# Mutating an antibody Fv against a Rap1a immunity protein domain

The target is a Rap1a immunity protein domain-containing protein from Betaproteobacteria.

Target sequence: MKLFRIIPLIIGAVLLSQANAFAQSDLPKNDASTAALVELCKNLNDTDAQNFCFGFGEGVYQTYLANRNAKQKPSICFSSEAGTREVILQEFLAWNQSNPQFNQERAAKTLVRFFEARYPCK

Starting Fv, numbered sequentially along its heavy (H:) and light (L:) chains: VH: EVQLVQSGAEVKKPGDSLKISCKGSGYDFTDYWIGWVRQKPGKGLEWMGIIAPYDSETRYSPSSLGQVSISVDKSISTAYLQWSSLKASDTAMYYCARGLPRGQLPFPGNGFLYWGQGTLVTVSS VL: QSVLTQPPSVSAAPGQKVTISCSGSNSDKGLLIVSWYQQLPETAPKLLIYENNKRPSGIPDRFSGSKSGTSATLGITGLQTGDEADYYCGTLDLNINGYVFGTGTKVTVL

Computed backbone of the complex, before any changes:
């Protein structure tokens, strides 16, 4: 029965392939690694990727602020000369090129390291 | 006012060593990276490298890596570009330049707001 | 190393507008932050535009910048004889973690 055996396998494979392709192309990366965030953030002309990249970075910074001990000296000090979010992104991408040892760590932890290295408190 | 003042013109022969300087004034020298840019006769601008005076971290262009040395002496607010053995192809105008006010970490992408007057290096046999 | 390609020359009469393009020949997934420089004859370069479209203090608003996709543009309106110079774009090159200048454009005022 060629038609019975071909129809179920073809339909199942096609549906799974299409669903997987569509889901991966339209969503932010689910991998929480530094390498995954960096590759996502490099998509400079992809509005969804850029929105996720900036949202993630802002969320990391706001979480740092929300959880810091106000009695301790802060470890991240943005100045009035910090520039736009595009400038900060470009700085992070360049910094990551020099710091590949963090690529398999959590992106949030690496972003805090970057903020501390680039925007230290004097 | 911010100024970058470079050492004077040099006439050298192939095989000579050379160290040219760039002295910064009117700002905190350790707060900003310094870049070196060359311009061969009749040619465009070529980025050579960058140094952060705070910790002496350096970056070189592929054509400059292993060919020149970039250094600083922050006690006298001075950056240096140095060759151990000049070639005729090193004949060029050399500029130092300071980045925009973006802090101490080397970041080569911000561009160059302040420029030295240039040092003409002529290497001929 | 990335190459930023510019037209070799452009020319126009006084009072007219010129535009200068800057594009990456070794395409990445976009063009990073662009600066523009003017080099008058026998002088050091001068920053005209930074962060794509911002002017340093003292640069008149007839100089403008924009960026889209893999291309950036410098515009000069009200062209004057004093604008005869070489113009360079410049940007970060992530492949070398360094800076790169464009190939340069000579502006001639007719």
């Amino acid at each position: 029965m060629k038609l019975f055996r071909i129809i179920p396998l073809i339909i199942g494979a096609v549906l799974l392939s299409q669903a997987n392709a569509f889901a991966q192309s339209d969503l932010p990366k689910n991998d929480a690694s530094t390498a995954a965030l960096v590759e996502l953030c490099k998509n400079l002309n992809d509005t969804d990727a850029q929105n996720f990249c900036f949202g993630f970075g802002e969320g990391v910074y706001q979480t740092y602020l929300a959880n810091r001990n106000a009695k301790q000296k802060p470890s991240i000090c943005f100045s009035s000369e910090a520039g736009t979010r595009e400038v900060i992104l470009q700085e992070f991408l360049a910094w990551n090129q020099s710091n590949p040892q963090f690529n398999q760590e959590r992106a949030a932890k690496t972003l805090v390291r970057f903020f501390e290295a680039r925007y230290p408190c004097k | 006012e911010v100024q970058l003042v470079q050492s004077g013109a040099e006439v050298k022969k192939p095989g000579d060593s050379l160290k040219i300087s760039c002295k910064g004034s009117g700002y905190d020298f350790t707060d900003y990276w310094i870049g070196w840019v060359r311009q061969k006769p009749g040619k465009g601008l070529e980025w050579m490298g960058i140094i952060a005076p705070y910790d002496s971290e350096t970056r070189y262009s592929p054509s400059s890596l292993g060919q020149v040395s970039i250094s600083v002496d922050k006690s006298i607010s001075t950056a240096y570009l140095q060759w151990s053995s000049l070639k005729a192809s090193d004949t060029a105008m050399y500029y130092c330049a300071r980045g925009l006010p973006r802090g101490q970490l080397p970041f080569p992408g911000n561009g160059f707001l302040y420029w030295g007057q240039g040092t003409l290096v002529t290497v001929s046999s | 190393q990335s190459v930023l390609t510019q037209p070799p020359s452009v020319s126009a009469a006084p009072g007219q507008k010129v535009t200068i393009s800057c594009s990456g020949s070794n395409s990445d997934k976009g063009l990073l932050i662009v600066s523009w420089y003017q080099q008058l004859p026998e002088t050091a370069p001068k920053l005209l535009i930074y962060e794509n479209n911002k002017r340093p203090s003292g640069i008149p608003d007839r100089f403008s910048g924009s960026k889209s996709g893999t291309s950036a543009t410098l515009g000069i309106t009200g062209l004057q004889t004093g604008d005869e110079a070489d113009y360079y774009c410049g940007t970060l090159d992530l492949n070398i973690n360094g800076y790169v200048f464009g190939t340069g454009t000579k502006v001639t005022v007719l």

Every structure and every verdict on binding here comes from a computed prediction of the interface, not from measurement.

Variant 1. The mutation L:I33W replaces a CDR-L1 isoleucine that packs against target residues E86, V87 and Q90 and hydrogen-bonds to Q90 through its backbone. It is predicted to be strongly deleterious, so the starting design remains the parent, the best design so far. The model cannot place the variant with confidence. The indole ring is probably too bulky for a space that isoleucine fills against the target helix.

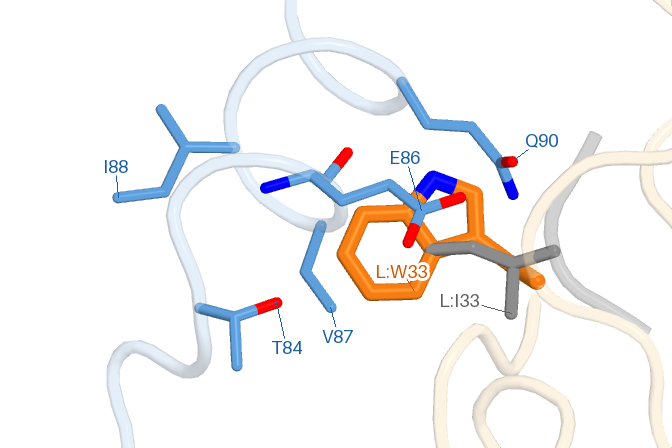
L:I33W laid onto the parent's pose near target T84, E86, V87, I88 and Q90, with the old side chain gray, the new one orange and the target's residues blue. Each close-up shows one of several predicted models, with close polar atoms joined by dashes; the discussion ignores those that don't recur across predictions.

Variant 2. In CDR-L1, L:K29L changes a lysine that lies against target N43, hydrogen-bonds to it, and forms a backbone-to-backbone hydrogen bond with target L44. The variant ranks far worse than the parent, and no reliable pose emerges. Leucine keeps a hydrocarbon stem but lacks lysine's reach and charged amino group, which this polar target loop may require.

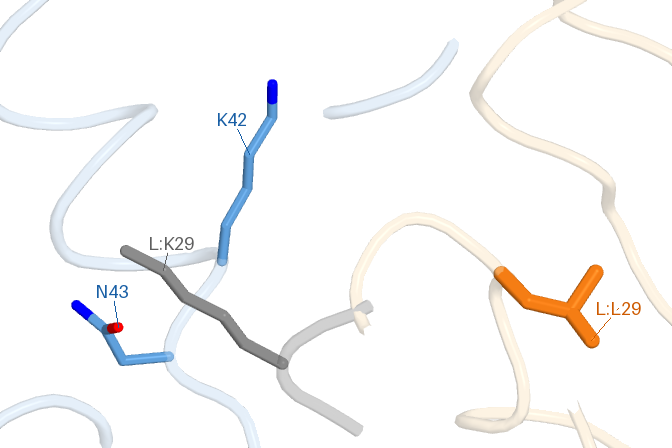
L:K29L superimposed on the parent's pose beside target K42 and N43.

Variant 3. L:N97G removes a CDR-L3 side chain that rests on target Q97 and hydrogen-bonds to target S98. The result is a large predicted loss, with the binding mode left uncertain. Glycine can supply neither the packing nor the side-chain hydrogen bond, and it may also loosen the loop.

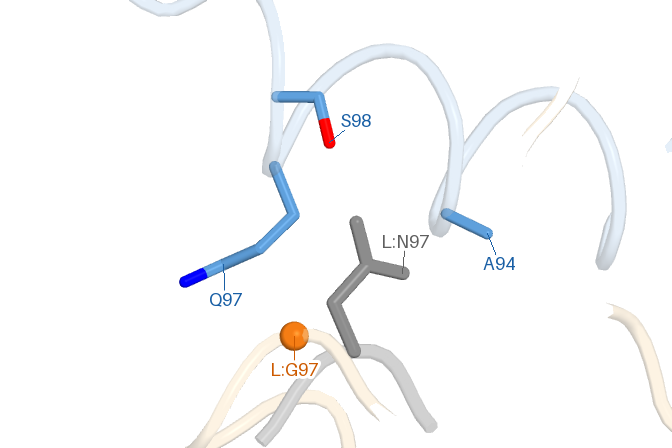
The site of L:N97G, with target A94, Q97 and S98.

Variant 4. L:G30L adds a side chain to a CDR-L1 glycine that only grazes target L44 and N45. By the model, this variant is much less likely to bind, and it has no dependable pose. A position with little contact is not necessarily free space: leucine may crowd the target loop or disturb a backbone shape that glycine permits.

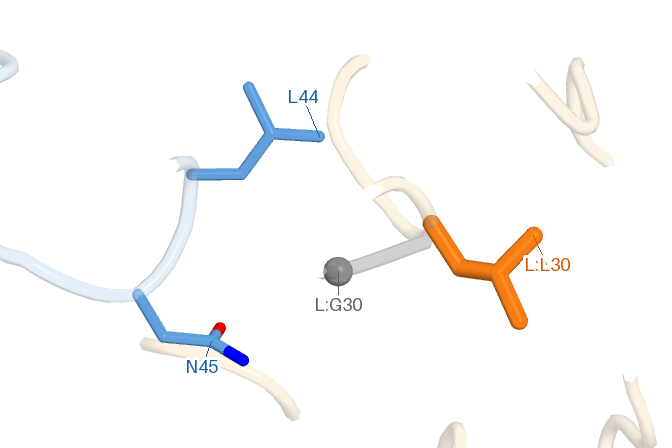
The site of L:G30L, with target L44 and N45.

Variant 5. H:R102Y exchanges a CDR-H3 arginine that has no persistent contact with the target. The mutation is predicted to be highly deleterious, and the complex is no longer modelled with confidence. The contacts do not explain this. Arginine might support the loop's shape or offer a longer-range attraction to nearby target glutamates.

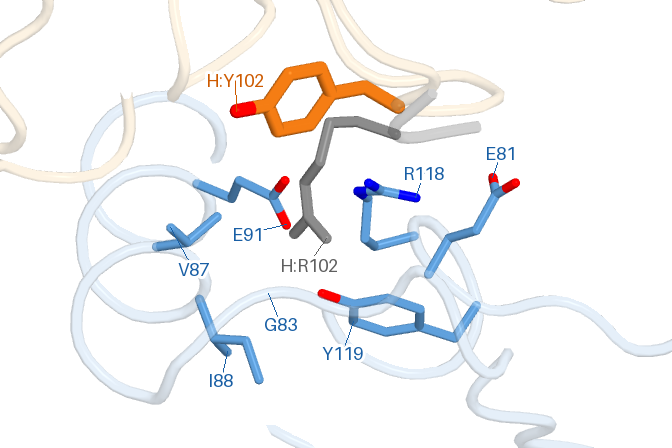
H:R102Y shown with target E81, G83, V87, I88, E91, R118 and Y119.

Variant 6. H:L105Q alters a CDR-H3 leucine that packs against target W95. The variant ranks better and becomes the parent. Glutamine keeps the contact with W95 and also lies against target A94. Its methylene groups can still pack, while its amide probably suits the partly polar surroundings, which include target E91, better than leucine's branched tip.

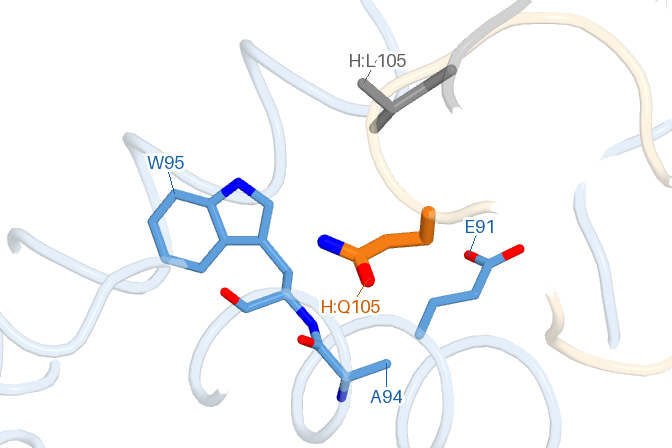
H:L105Q with the earlier binder laid onto the variant's pose, near target E91, A94 and W95.

Variant 7. On the parent carrying H:L105Q, L:G30P puts proline in place of the glycine that brushes target L44 and N45. A large loss is predicted, and the model finds no convincing arrangement. Proline restricts the backbone and removes its amide hydrogen. Like leucine, it may be incompatible with the turn that presents the neighbouring L:K29 to the target.

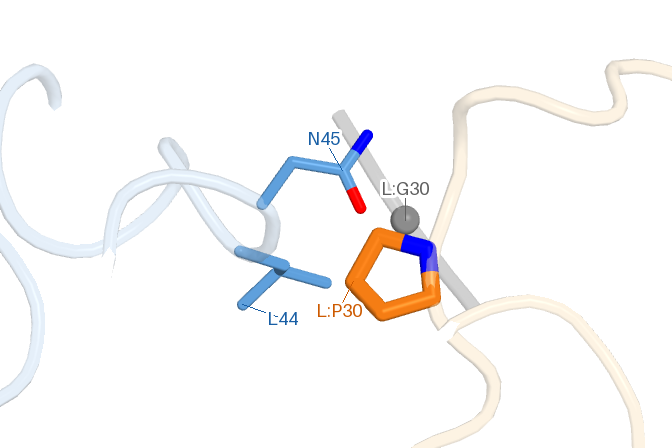
The site of L:G30P, with target L44 and N45.

Variant 8. L:G30S places a small polar side chain at the same lightly touching position beside target L44 and N45. This variant ranks far below the parent, again without a trustworthy pose. Since a large, a rigid and a small residue all fare badly, the likely requirement is glycine itself, for its backbone freedom or its lack of a side chain.

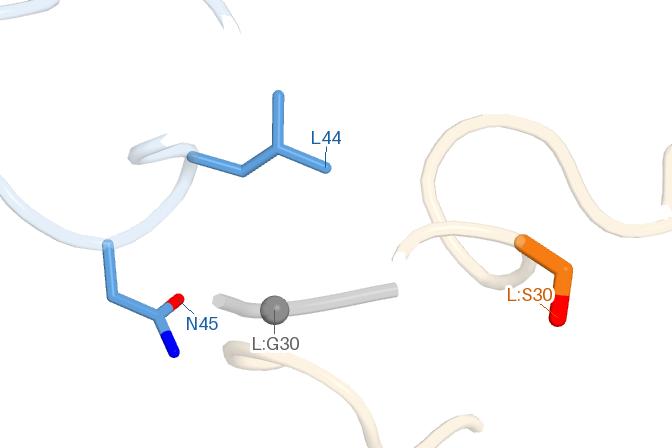
L:G30S laid onto the parent's pose beside target L44 and N45.

Variant 9. L:I33T substitutes a smaller, polar, still β-branched residue for the isoleucine that sits on target E86, V87 and Q90. The model makes it much less likely to bind. Threonine keeps the backbone hydrogen bond and the packing with Q90, and adds a further hydrogen bond to it, but no longer packs against E86 or V87. The new bond apparently cannot repay the lost nonpolar contact. Together with the tryptophan result, this suggests a site that selects for size as well as hydrophobicity.

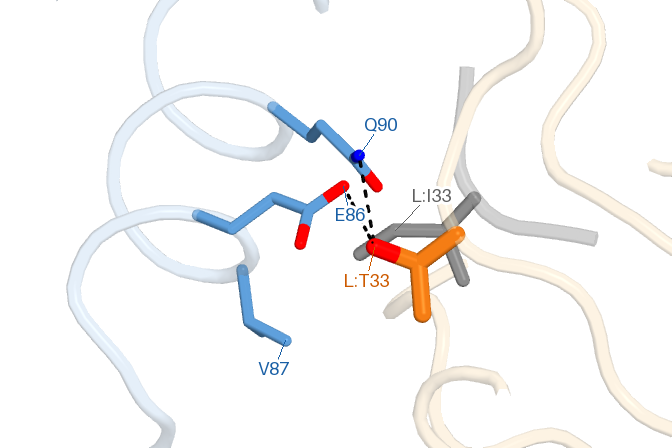
The site of L:I33T, with target E86, V87 and Q90.

Variant 10. L:N97Q lengthens by one methylene the asparagine that packs on target Q97 and hydrogen-bonds to target S98. It is predicted to be deleterious. The glutamine still lies against target Q97 but now bonds to that residue's backbone instead of to S98, and L:L94 gains contact with target Q97. These additions do not compensate. Both glycine and glutamine give up the side-chain bond to S98, so an amide at asparagine's length seems to be what fits.

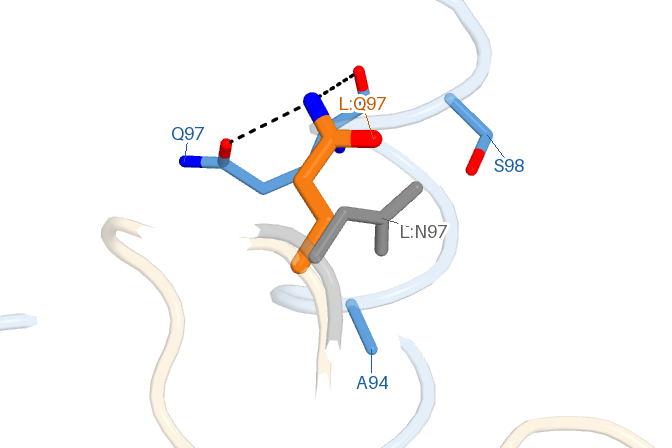
The site of L:N97Q, with target A94, Q97 and S98.

Variant 11. L:I33E introduces a negative charge where isoleucine contacts target E86, V87 and Q90. The variant ranks much worse, and its placement on the target is uncertain. A carboxylate here would probably be partly buried against V87 and repelled by E86. Like tryptophan and threonine, glutamate fails to reproduce the compact nonpolar shape of isoleucine.

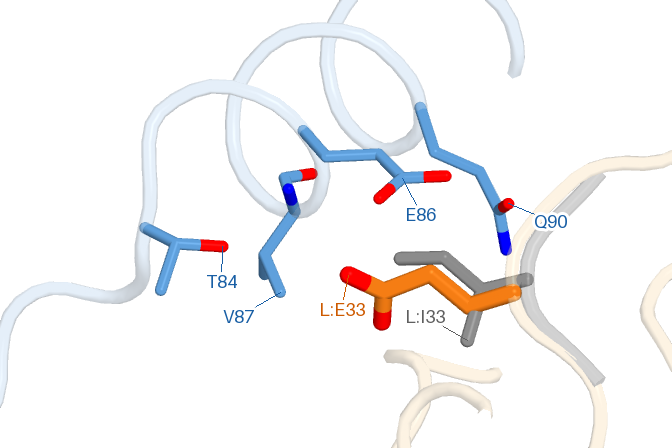
L:I33E superimposed on the parent's pose near target T84, E86, V87 and Q90.

Variant 12. L:K29T shortens the lysine that hydrogen-bonds to target N43 and pairs its backbone with that of target L44. The outcome is a large predicted loss. Threonine makes no lasting contact, and the binder shifts on the target. L:L32 picks up target L89, but target E86 loses both its hydrogen bond with L:N52 and its salt bridge with L:K67. Neither leucine nor threonine stands in for lysine, which suggests that its long, charged side chain helps hold the whole light chain in register.

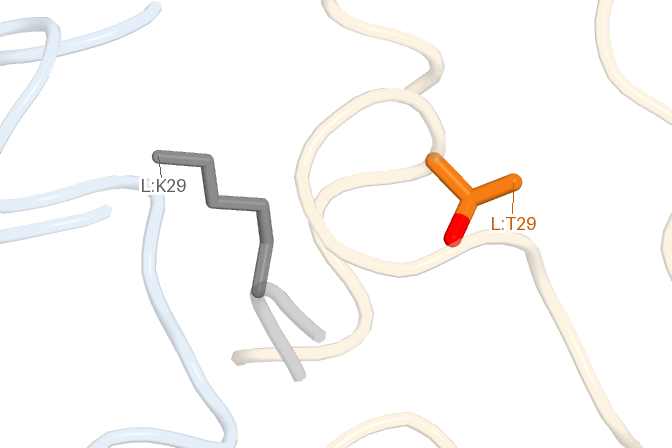
L:K29T with the parent laid onto the variant's pose, and no target residue close enough to be drawn.

Variant 13. H:G109H gives a side chain to a CDR-H3 glycine that makes only glancing contact with target Q90. The mutation is predicted to be beneficial and joins H:L105Q in the parent. Histidine packs against target V87, which L:I33 and L:E51 also contact in the starting design. The ring probably fills open space and covers more of this nonpolar side chain. Faint contact alone therefore does not reveal whether a glycine can be replaced, as the contrast with L:G30 shows.

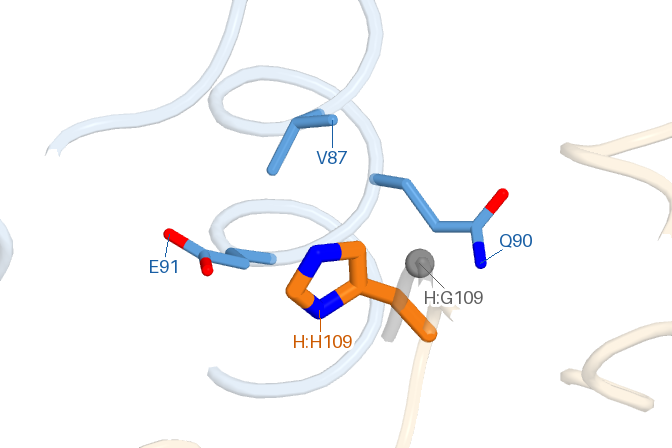
The site of H:G109H, with target V87, Q90 and E91.

Variant 14. H:Y32F removes the hydroxyl from a CDR-H1 tyrosine that does not consistently touch the target. The change is predicted to be neutral and is not carried forward. Phenylalanine likewise stays clear of the target. The retained ring presumably preserves the local structure, while the hydroxyl seems to contribute little.

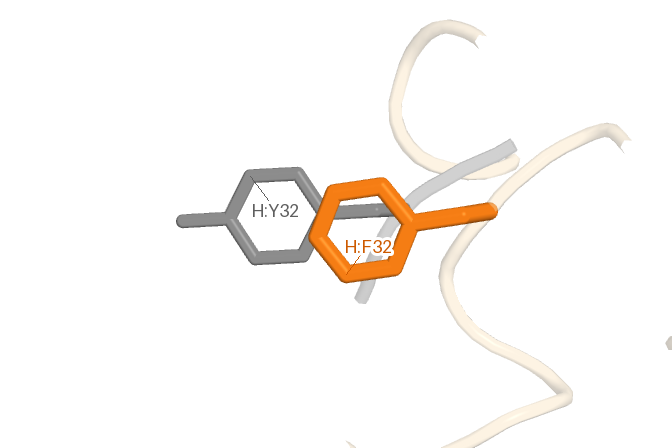
The site of H:Y32F, with no target residue near enough to be drawn.

Variant 15. L:N52Q extends the CDR-L2 asparagine that hydrogen-bonds to target E86. This variant is far less likely to bind, by the model. Glutamine forms no stable target contact, and the salt bridge from the framework residue L:K67 to E86 disappears too. The two interactions probably depend on a shared geometry around the carboxylate, which one extra methylene is enough to upset.

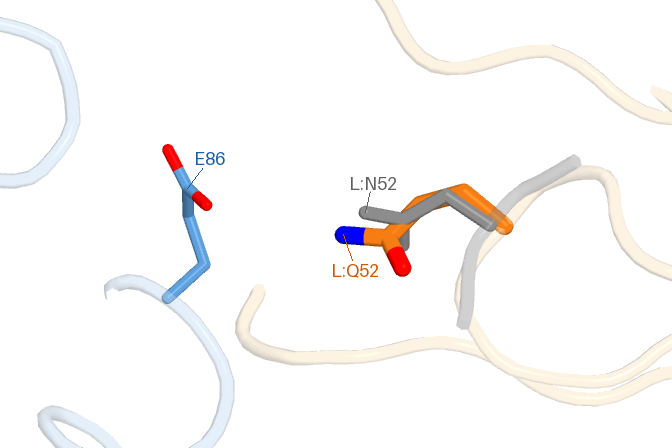
The site of L:N52Q, with target E86.

Variant 16. L:L32D replaces the CDR-L1 leucine that packs against target L44 and Q90. It is predicted to be severely deleterious, and the model settles on no credible pose. Aspartate branches at the same carbon as leucine but is charged. It likely sacrifices the hydrophobic contact with L44 and pays a cost for shedding water.

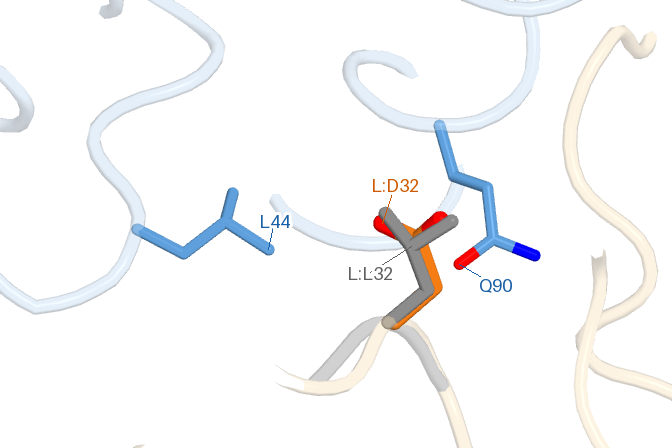
L:L32D laid onto the parent's pose near target L44 and Q90.

The best design overall is variant 13, which carries H:L105Q/H:G109H and leaves the light chain unchanged. It ranks better than the starting design, and its interface is predicted with moderate confidence.

Final sequence: VH: EVQLVQSGAEVKKPGDSLKISCKGSGYDFTDYWIGWVRQKPGKGLEWMGIIAPYDSETRYSPSSLGQVSISVDKSISTAYLQWSSLKASDTAMYYCARGLPRGQQPFPHNGFLYWGQGTLVTVSS VL: QSVLTQPPSVSAAPGQKVTISCSGSNSDKGLLIVSWYQQLPETAPKLLIYENNKRPSGIPDRFSGSKSGTSATLGITGLQTGDEADYYCGTLDLNINGYVFGTGTKVTVL

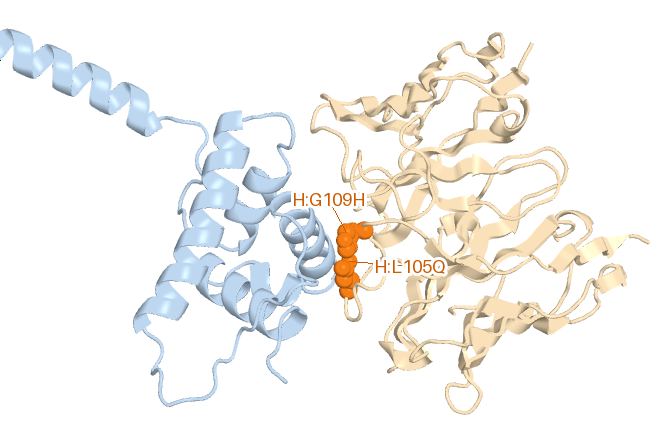
The whole final complex, with the target pale blue, the binder pale orange and the side chains that differ from the start as orange spheres.

In this final model, H:Q105 hydrogen-bonds to target E91 and packs against E91 and R118, rather than A94 and W95 as in variant 6, so its exact partners are uncertain. L:K29 also forms a salt bridge with target E39 and an additional backbone hydrogen bond with target N45.

The predictions favor a binder whose light chain spans the target loop at N43 to N45 and the helical face from E86 to S98. At the loop, they favor a long, positively charged residue at L:29, followed by glycine at L:30. In the centre, they favor medium-sized aliphatic side chains: leucine at L:32 against target L44 and Q90, and isoleucine at L:33 against E86, V87 and Q90. Target E86 is best served by the short amide of L:N52 together with L:K67, and target S98 by the short amide of L:N97. L:L92, L:L94 and H:R59 also contact this helix, although no variant tests them.

The predicted room for improvement lies in CDR-H3, with glutamine at H:105 near target E91 and histidine at H:109 over target V87. Arginine at H:102 is favored over tyrosine, for reasons the contacts leave open. The predictions disfavor acidic residues at L:32 or L:33, a much larger or a smaller polar residue at L:33, shorter neutral residues at L:29, side chains at L:30, removing the side chain at L:97, and lengthening either interface asparagine.